# Fitting a minibinder to a Schistosoma LYR protein

How does a binder cover a greasy patch that is ringed by polar and charged side chains? Burying hydrocarbon is favorable, but any polar group that loses its water in the process needs a new partner. That is the problem posed by a mostly helical site on the Complex 1 LYR protein domain-containing protein of Schistosoma.

The target sequence, possibly one domain of the protein: MNYQLRLQSLSSNLLKEAQKFTDYNMRTYFMRKINKIFKNLSQVEDPNILETGLKKNEELLGVLTRQVTLNNIYPSGKSVIE

The starting minibinder, 92 residues long: SVRAQIRSFSRSAYSPRMMEDARYLAREFLLDLFEEAKALGKEEEARELVKEVIEEVGEEMKPEMEEEALEKMKAAMLEVAEESFEEVRARN

Predicted starting complex, target first:
């Protein structure tokens, strides 16, 4: 119940950020990884495993958001590949 | 391809503007890579390929970075790769 809504919201936010990567390999890797993670988490019943998975992926969302923001600020030269 | 993926994550981690978060993302990728390699019995081949590509990207970045900064970032990437490899190996 609460976990289902958190999973849906977090998955949506992660996919939104991952799609902003200009690098094809990073973008496709993270989109596939996020979909697989949340497919697996949706099948988990143990709340401790669910909470650990949610917390780890909330951390990932922060990292992806910062990485995309930096790429948008510094798009010139070699950093545009990233 | 796996080589292309390693290149992308390695190149991202050499960028001075994104080094901390890029290495975090590279670590996530390398852990997945080494887990898959372990399942296929190809751990050592994956380890050597990762090292090879990190060195290749380091050579490509030379015109864009000062030598001291480049060597520090290459060493950091090699360390992340070894730590990730050892972490996965210890998961028996």
């Amino acid at each position: 119940m609460n976990y289902q809504l958190r999973l849906q919201s977090l998955s949506s936010n992660l996919l939104k950020e991952a799609q902003k990567f200009t690098d094809y390999n990073m973008r496709t890797y993270f989109m596939r990884k996020i979909n697989k993670i949340f497919k697996n988490l949706s099948q988990v019943e143990d709340p401790n495993i669910l909470e650990t998975g949610l917390k780890k992926n909330e951390e990932l969302l922060g990292v992806l958001t910062r990485q995309v923001t930096l790429n948008n600020i510094y798009p010139s030269g070699k950093s545009v590949i990233e | 391809s796996v080589r292309a993926q390693i290149r992308s994550f390695s190149r991202s981690a050499y960028s001075p503007r994104m080094m901390e978060d890029a290495r975090y993302l590279a670590r996530e990728f390398l852990l997945d890579l080494f887990e898959e390699a372990k399942a296929l019995g190809k751990e050592e081949e994956a380890r050597e390929l990762v090292k090879e590509v990190i060195e290749e990207v380091g050579e490509e970045m030379k015109p864009e970075m000062e030598e001291e900064a480049l060597e520090k970032m290459k060493a950091a990437m090699l360390e992340v790769a070894e730590e990730s490899f050892e972490e996965v190996r210890a998961r028996n």

Every structure here is predicted, and every binding outcome is inferred from those models rather than measured.

The binder meets the target mainly through its first two helices. Each trial mutates the parent sequence, meaning the best design so far, and is judged against it. Mutations carry forward only when they produce a new parent sequence.

## The central patch and its charged border

Is it true that F9V, R11L, M18A and E64D together would leave binding unaffected?

Result: No, predicted binding drops sharply. Binder Phe9, in helix 1, rests against target Met26, Tyr29 and Phe30, whereas the smaller valine makes no lasting contact. In the binder's loop, alanine gives up Met18's hold on target Leu70, and binder positions 11 and 64 lose faint contacts. Lost hydrophobic surface is a likely cause, though no single mutation can be blamed.

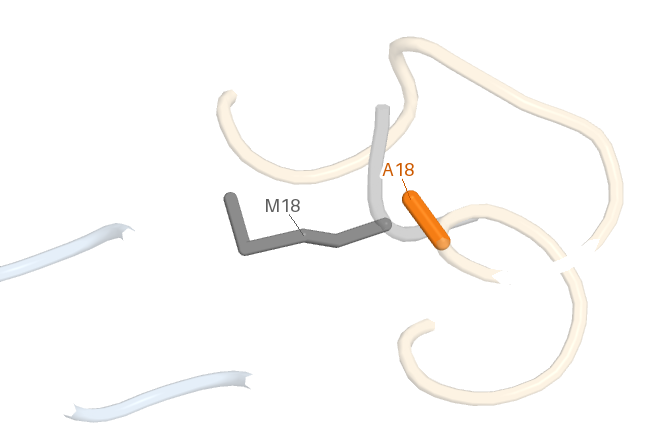
M18A, with the old binder laid onto the new pose; old side chains are gray, new ones orange and target residues blue, though none is near enough to draw here. Throughout, dashed lines are the polar contacts of just the one model drawn; the text counts only contacts that most of the models share.

Does F9Y with F29W help or hurt?

Result: It hurts predicted binding. Tyrosine at binder position 9 keeps only target Met26, while tryptophan, in helix 2, still meets target Tyr29. The pose shifts, and binder Ser8 loses its hydrogen bonds to target Asp23 and Asn25. Either the added hydroxyl or the larger ring could be responsible.

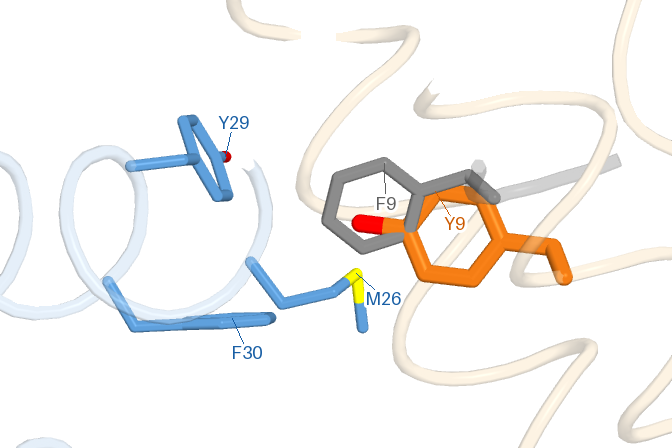
F9Y beside target Met26, Tyr29 and Phe30, with the old binder laid onto the new pose.

Can you tell how binding shifts, if at all, with D32E?

Result: It shifts far downward in the prediction. Like binder Asp32 in helix 2, glutamate hydrogen-bonds to target Tyr29 and forms a salt bridge with target Lys33. Other contacts rearrange, however, and the backbone hydrogen bond between binder Glu28 and target Tyr29 disappears. Perhaps the longer side chain keeps its partners only by disturbing the fit around it.

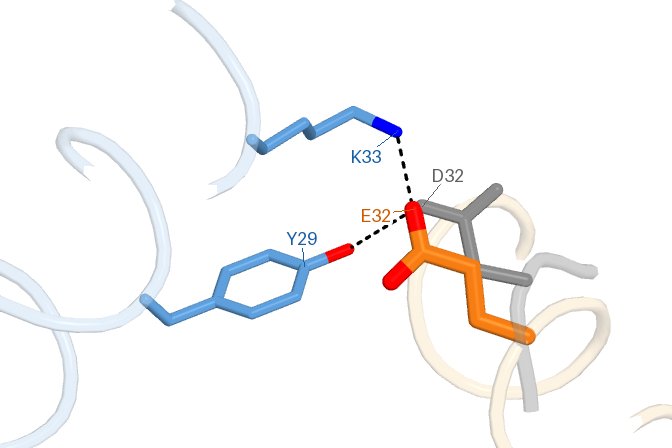
D32E with target Tyr29 and Lys33.

If we introduce F9W and D21E, should we expect the binder to improve?

Result: No, expect a decline. Tryptophan covers the same target residues as binder Phe9. Glutamate, like binder Asp21 in helix 2, lies against target Val63 and pairs with Arg66. Binder Tyr24 loses touch with target Glu59, but the contacts otherwise explain little.

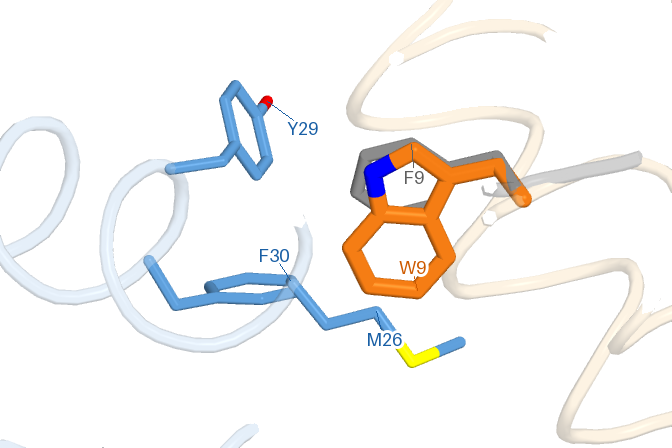
F9W against target Met26, Tyr29 and Phe30.

## Helix 1, the loop and their surroundings

Is binding preserved in the variant carrying Q5E and S15N?

Result: Preserved and improved, the model predicts, so both mutations enter the parent sequence. Binder Gln5 only grazes target Asn25, Tyr29 and Arg32; glutamate settles against that asparagine and forms a salt bridge with the arginine. Binder position 15 has no lasting contact either way. The new charge pair is the likelier explanation, although it is not tested alone.

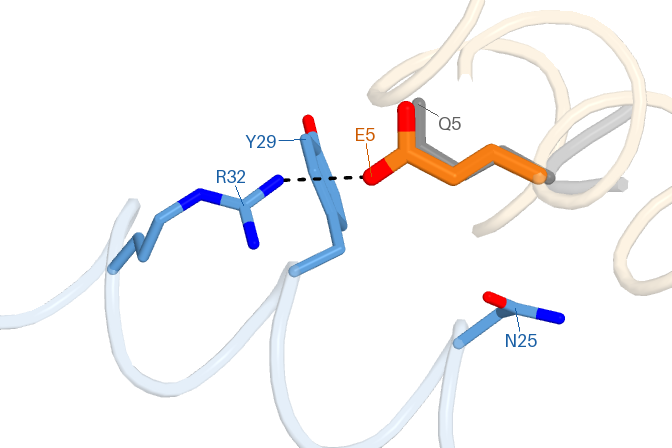
Q5E near target Asn25, Tyr29 and Arg32.

Is it true that P16H would leave binding unaffected?

Result: No, predicted binding rises, and P16H joins the parent sequence. Binder Pro16, at the end of helix 1, has no stable partner. Histidine hydrogen-bonds to target Gln67 and Asn71 and lies against them and Leu70. A flat ring with polar nitrogens seems well suited to this mixed surface, even though binder Ser12 gives up its own bond to target Gln67.

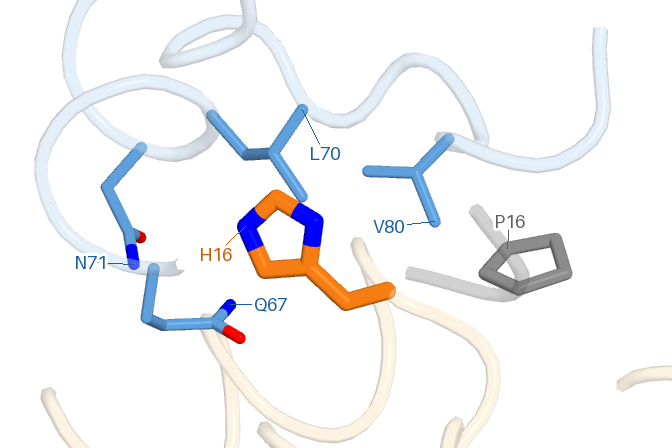
P16H with target Gln67, Leu70, Asn71 and Val80, the old binder laid onto the new pose.

Does R17M with D21T help or hurt?

Result: It hurts predicted binding badly. In this parent sequence binder Arg17 has no firm contact, and methionine finds none. Threonine at binder position 21 stays against target Val63 and Arg66 and gains a hydrogen bond to Gln67, but it cannot form aspartate's salt bridge. The lost charge pair is a plausible cause, with R17M not excluded.

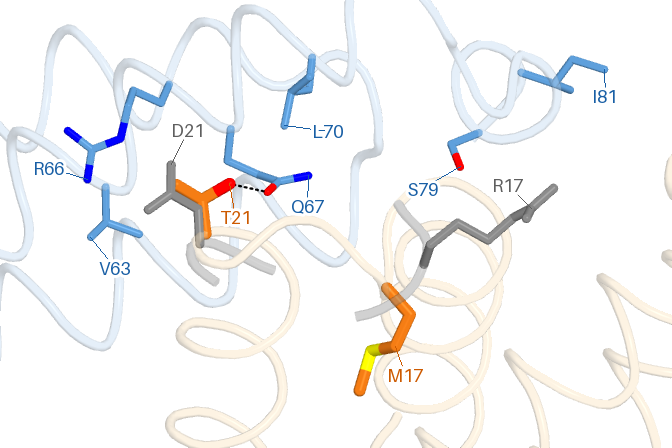
D21T and R17M with target Val63, Arg66, Gln67, Leu70, Ser79 and Ile81.

How does binding shift, if at all, with M19S, A26F, M61K and M73I?

Result: It shifts upward in the prediction, and all four pass into the parent sequence. None of the old residues holds the target steadily. Binder Ser19 now brushes target Gln67 and binder Lys61 brushes target Gly77, while binder Phe26 and Ile73 remain unengaged. These contacts do not explain the gain, which might arise within the binder's own fold.

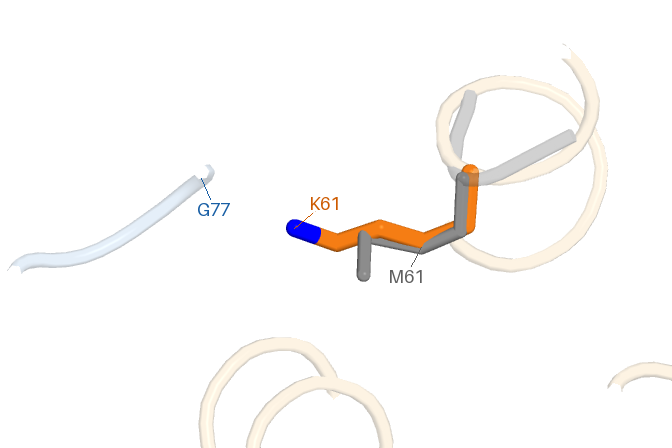
M61K near target Gly77.

## The face of helix 2 and its neighbors

If we introduce R11L and E28R, should we expect an improvement?

Result: No, expect a decline. Binder position 11 is unengaged before and after. Binder Glu28, initially paired with target Lys56, pairs with target Lys33 in this parent sequence. Arginine loses that bridge and brings its positive charge close to target Lys56. The unfavorable charge probably outweighs its new contact with target Leu60 and hydrogen bond to Asn57, though R11L may contribute.

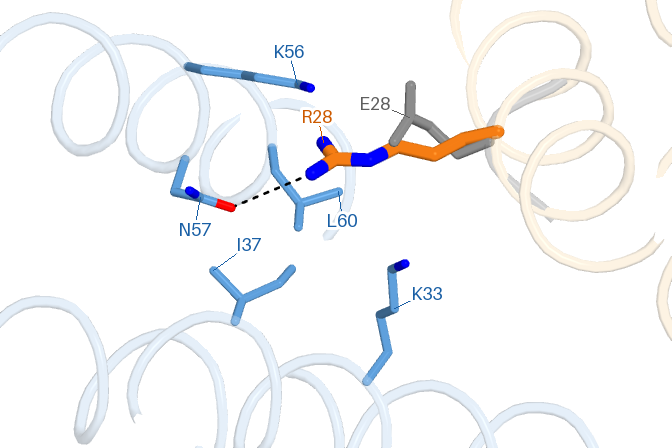
E28R among target Lys33, Ile37, Lys56, Asn57 and Leu60.

Is binding preserved with A4R, Y24W, E28D and F29L?

Result: No, it is predicted to be reduced. Tryptophan keeps binder Tyr24's contacts with target Glu59 and Val63, adds a hydrogen bond to that glutamate and reaches target Leu60. The other mutated positions keep their partners, but binder Leu25 slips away from target Leu64. The cause is unclear, and added contacts evidently do not guarantee a better design.

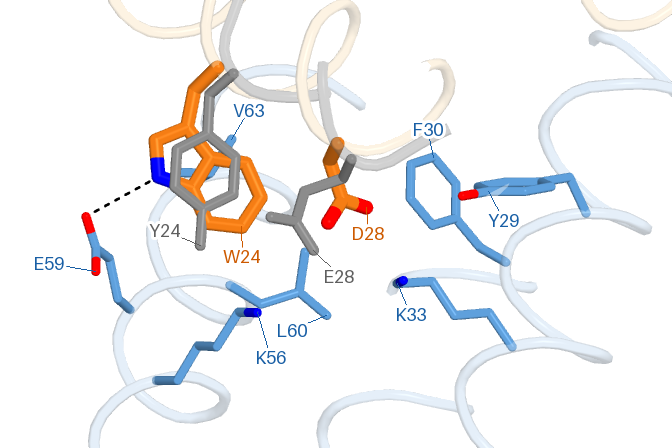
Y24W and E28D with target residues including Lys33, Glu59, Leu60 and Val63.

Is it true that L25E would leave binding unaffected?

Result: No, predicted binding falls steeply. Binder Leu25 nestles among target Phe30, Val63, Leu64 and Gln67. Glutamate occupies much the same place but loses target Leu64. It probably pays heavily for shedding water in a largely nonpolar hollow where it finds no positive partner.

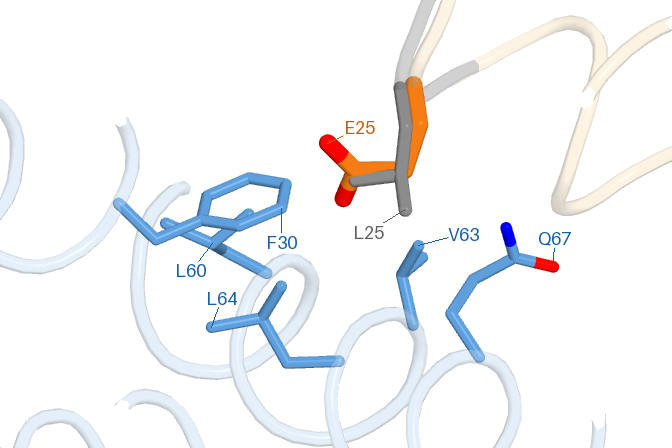
L25E among target Phe30, Leu60, Val63, Leu64 and Gln67.

Does F29W alone help or hurt?

Result: Neither, in the prediction, so the parent sequence keeps Phe29. Either ring leans on target Tyr29, suggesting room for extra bulk. This points toward F9Y as the trouble in the earlier pairing, although the parent sequence has changed since then.

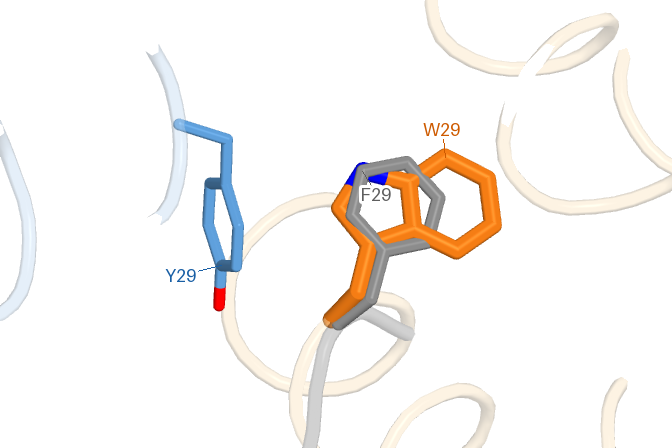
F29W beside target Tyr29.

## Around target Tyr29 and across the site

Can you tell how binding shifts, if at all, with E5D?

Result: Predicted binding does not shift appreciably, and binder Glu5 stays. Aspartate maintains the salt bridge with target Arg32. Length seems to matter little here, in contrast to binder position 32, where exchanging one acid for the other is costly.

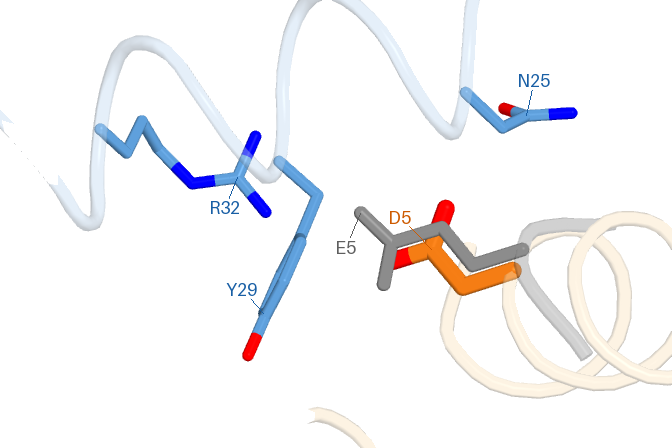
E5D near target Asn25, Tyr29 and Arg32.

If we introduce D21H, F29Y, D32N and E64Y, should we expect a better binder?

Result: No, expect a decline. Histidine stays against target Arg66 without the salt bridge. Asparagine loses the bridge to target Lys33 and the hydrogen bond to target Tyr29, and binder Glu28 also lets go of that lysine. Binder position 29 keeps its partner, while position 64 loses a faint contact. The missing charge pairs offer a reasonable explanation, but their shares cannot be separated.

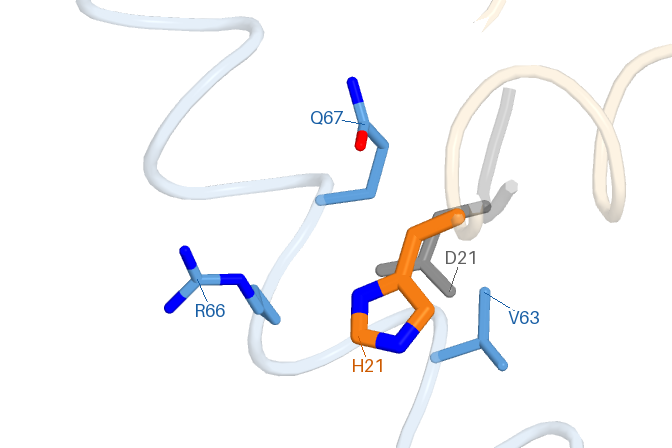
D21H with target Val63, Arg66 and Gln67.

Is binding preserved with F9M and F29M?

Result: Yes, predicted binding is essentially preserved, and the parent sequence stands. Binder Met9 reaches target Met26, Tyr29 and Phe30, and binder Met29 meets target Tyr29, just as the phenylalanines do. Neither position appears to require a ring if a flexible, nonpolar chain can fill the space.

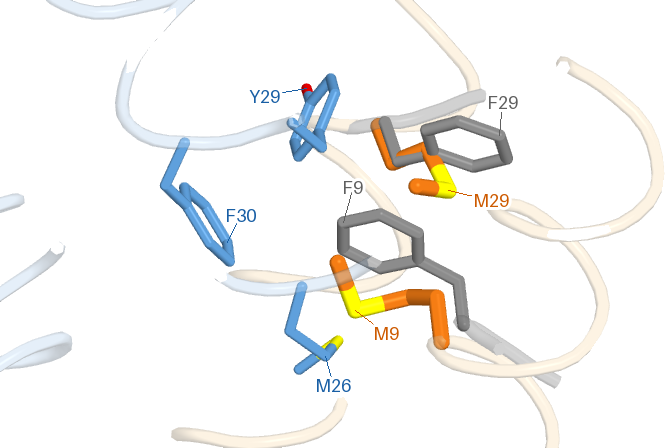
F9M and F29M against target Met26, Tyr29 and Phe30.

Is it true that E5R, D21Y, E28Y and E64K would leave binding unaffected?

Result: No, predicted binding drops greatly. The salt bridges to target Arg32, Arg66 and Lys33 vanish, and the binder adopts a different pose. There, binder Tyr21 meets target Gln67, binder Tyr28 meets target Phe30, Leu60 and Val63, and the new basic residues find no stable partner. Removing so much negative charge plausibly undoes the pairing that orients the helices.

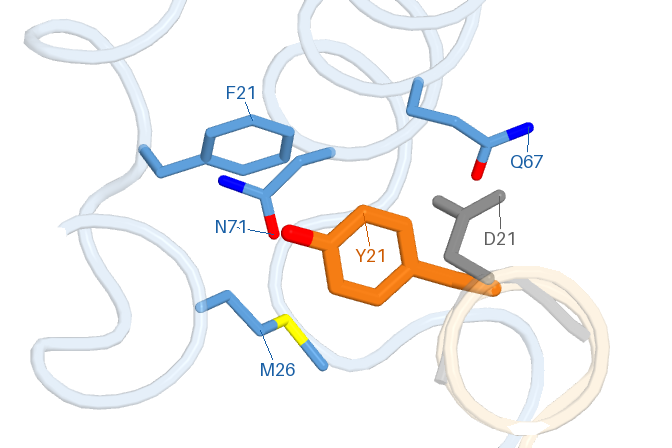
D21Y with target Phe21, Met26, Gln67 and Asn71, the old binder laid onto the new pose.

Does E5T with F9Y help or hurt?

Result: It hurts predicted binding severely. Threonine trades the salt bridge with target Arg32 for contact with target Tyr29. Tyrosine at binder position 9 again loses target Phe30, and binder Leu25 loses target Leu64. A missing charge and a hydroxyl in a greasy patch may both contribute.

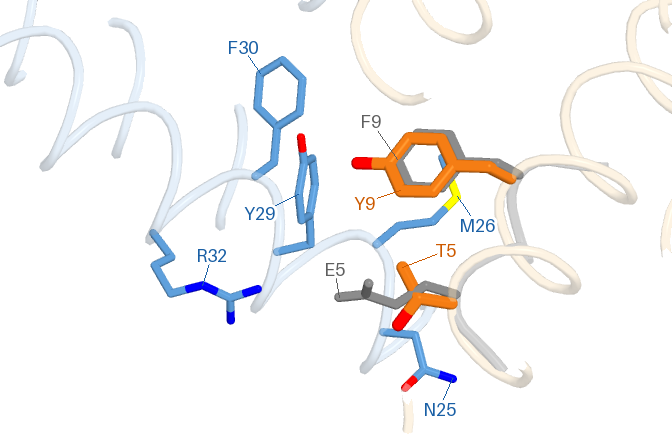
F9Y and E5T with target Asn25, Met26, Tyr29, Phe30 and Arg32.

How does binding shift, if at all, with A4E?

Result: It does not shift meaningfully in the prediction, and binder Ala4 stays. Alanine and glutamate both merely skim target Asn25. An extra acid apparently offers little without a positive partner.

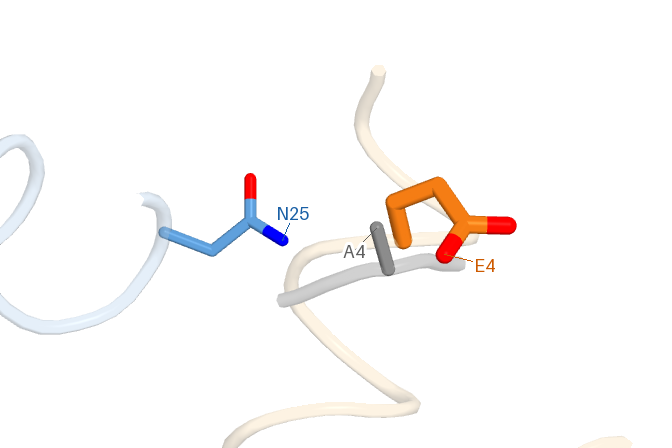
A4E near target Asn25.

## The whole interface

The best design carries Q5E, S15N, P16H, M19S, A26F, M61K and M73I. It is predicted to be far better than the start, and its interface is modelled with confidence.

Its sequence: SVRAEIRSFSRSAYNHRMSEDARYLFREFLLDLFEEAKALGKEEEARELVKEVIEEVGEEKKPEMEEEALEKIKAAMLEVAEESFEEVRARN

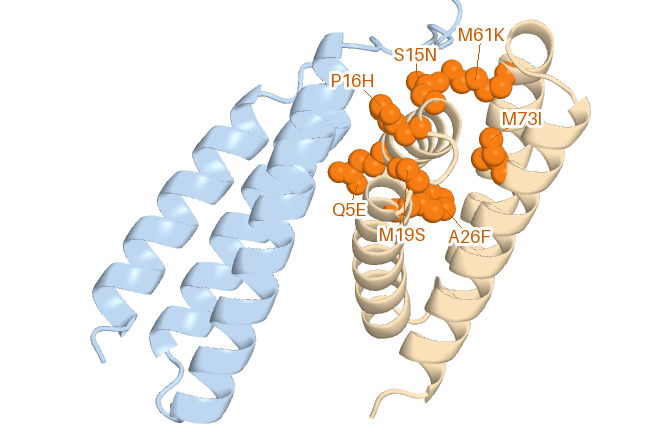
The final complex, with the target pale blue, the binder pale orange and side chains that differ from the start as orange spheres.

What, then, does this target want? At the center, the predictions favor nonpolar side chains of suitable size: binder Leu25 in the hollow by target Phe30, Val63 and Leu64, and phenylalanine or methionine at binder position 9. Binder position 29 is more forgiving, accepting phenylalanine, tryptophan or methionine against target Tyr29.

Around that center, they favor acids facing the target's bases. Glutamate or aspartate at binder position 5 meets target Arg32, binder Asp21 meets target Arg66, and binder Glu28 and Asp32 meet target Lys33. Binder His16 supplies a polar ring for target Gln67, Leu70 and Asn71. Binder Ser8, Ser12 and Tyr24 complete the interface, though none is tested alone.

The predictions argue most directly against an acid at binder position 25 and a longer acid at position 32. With less certainty, because the mutations come in groups, they also disfavor valine, tyrosine or tryptophan at binder position 9, and neutralizing or reversing the paired acids.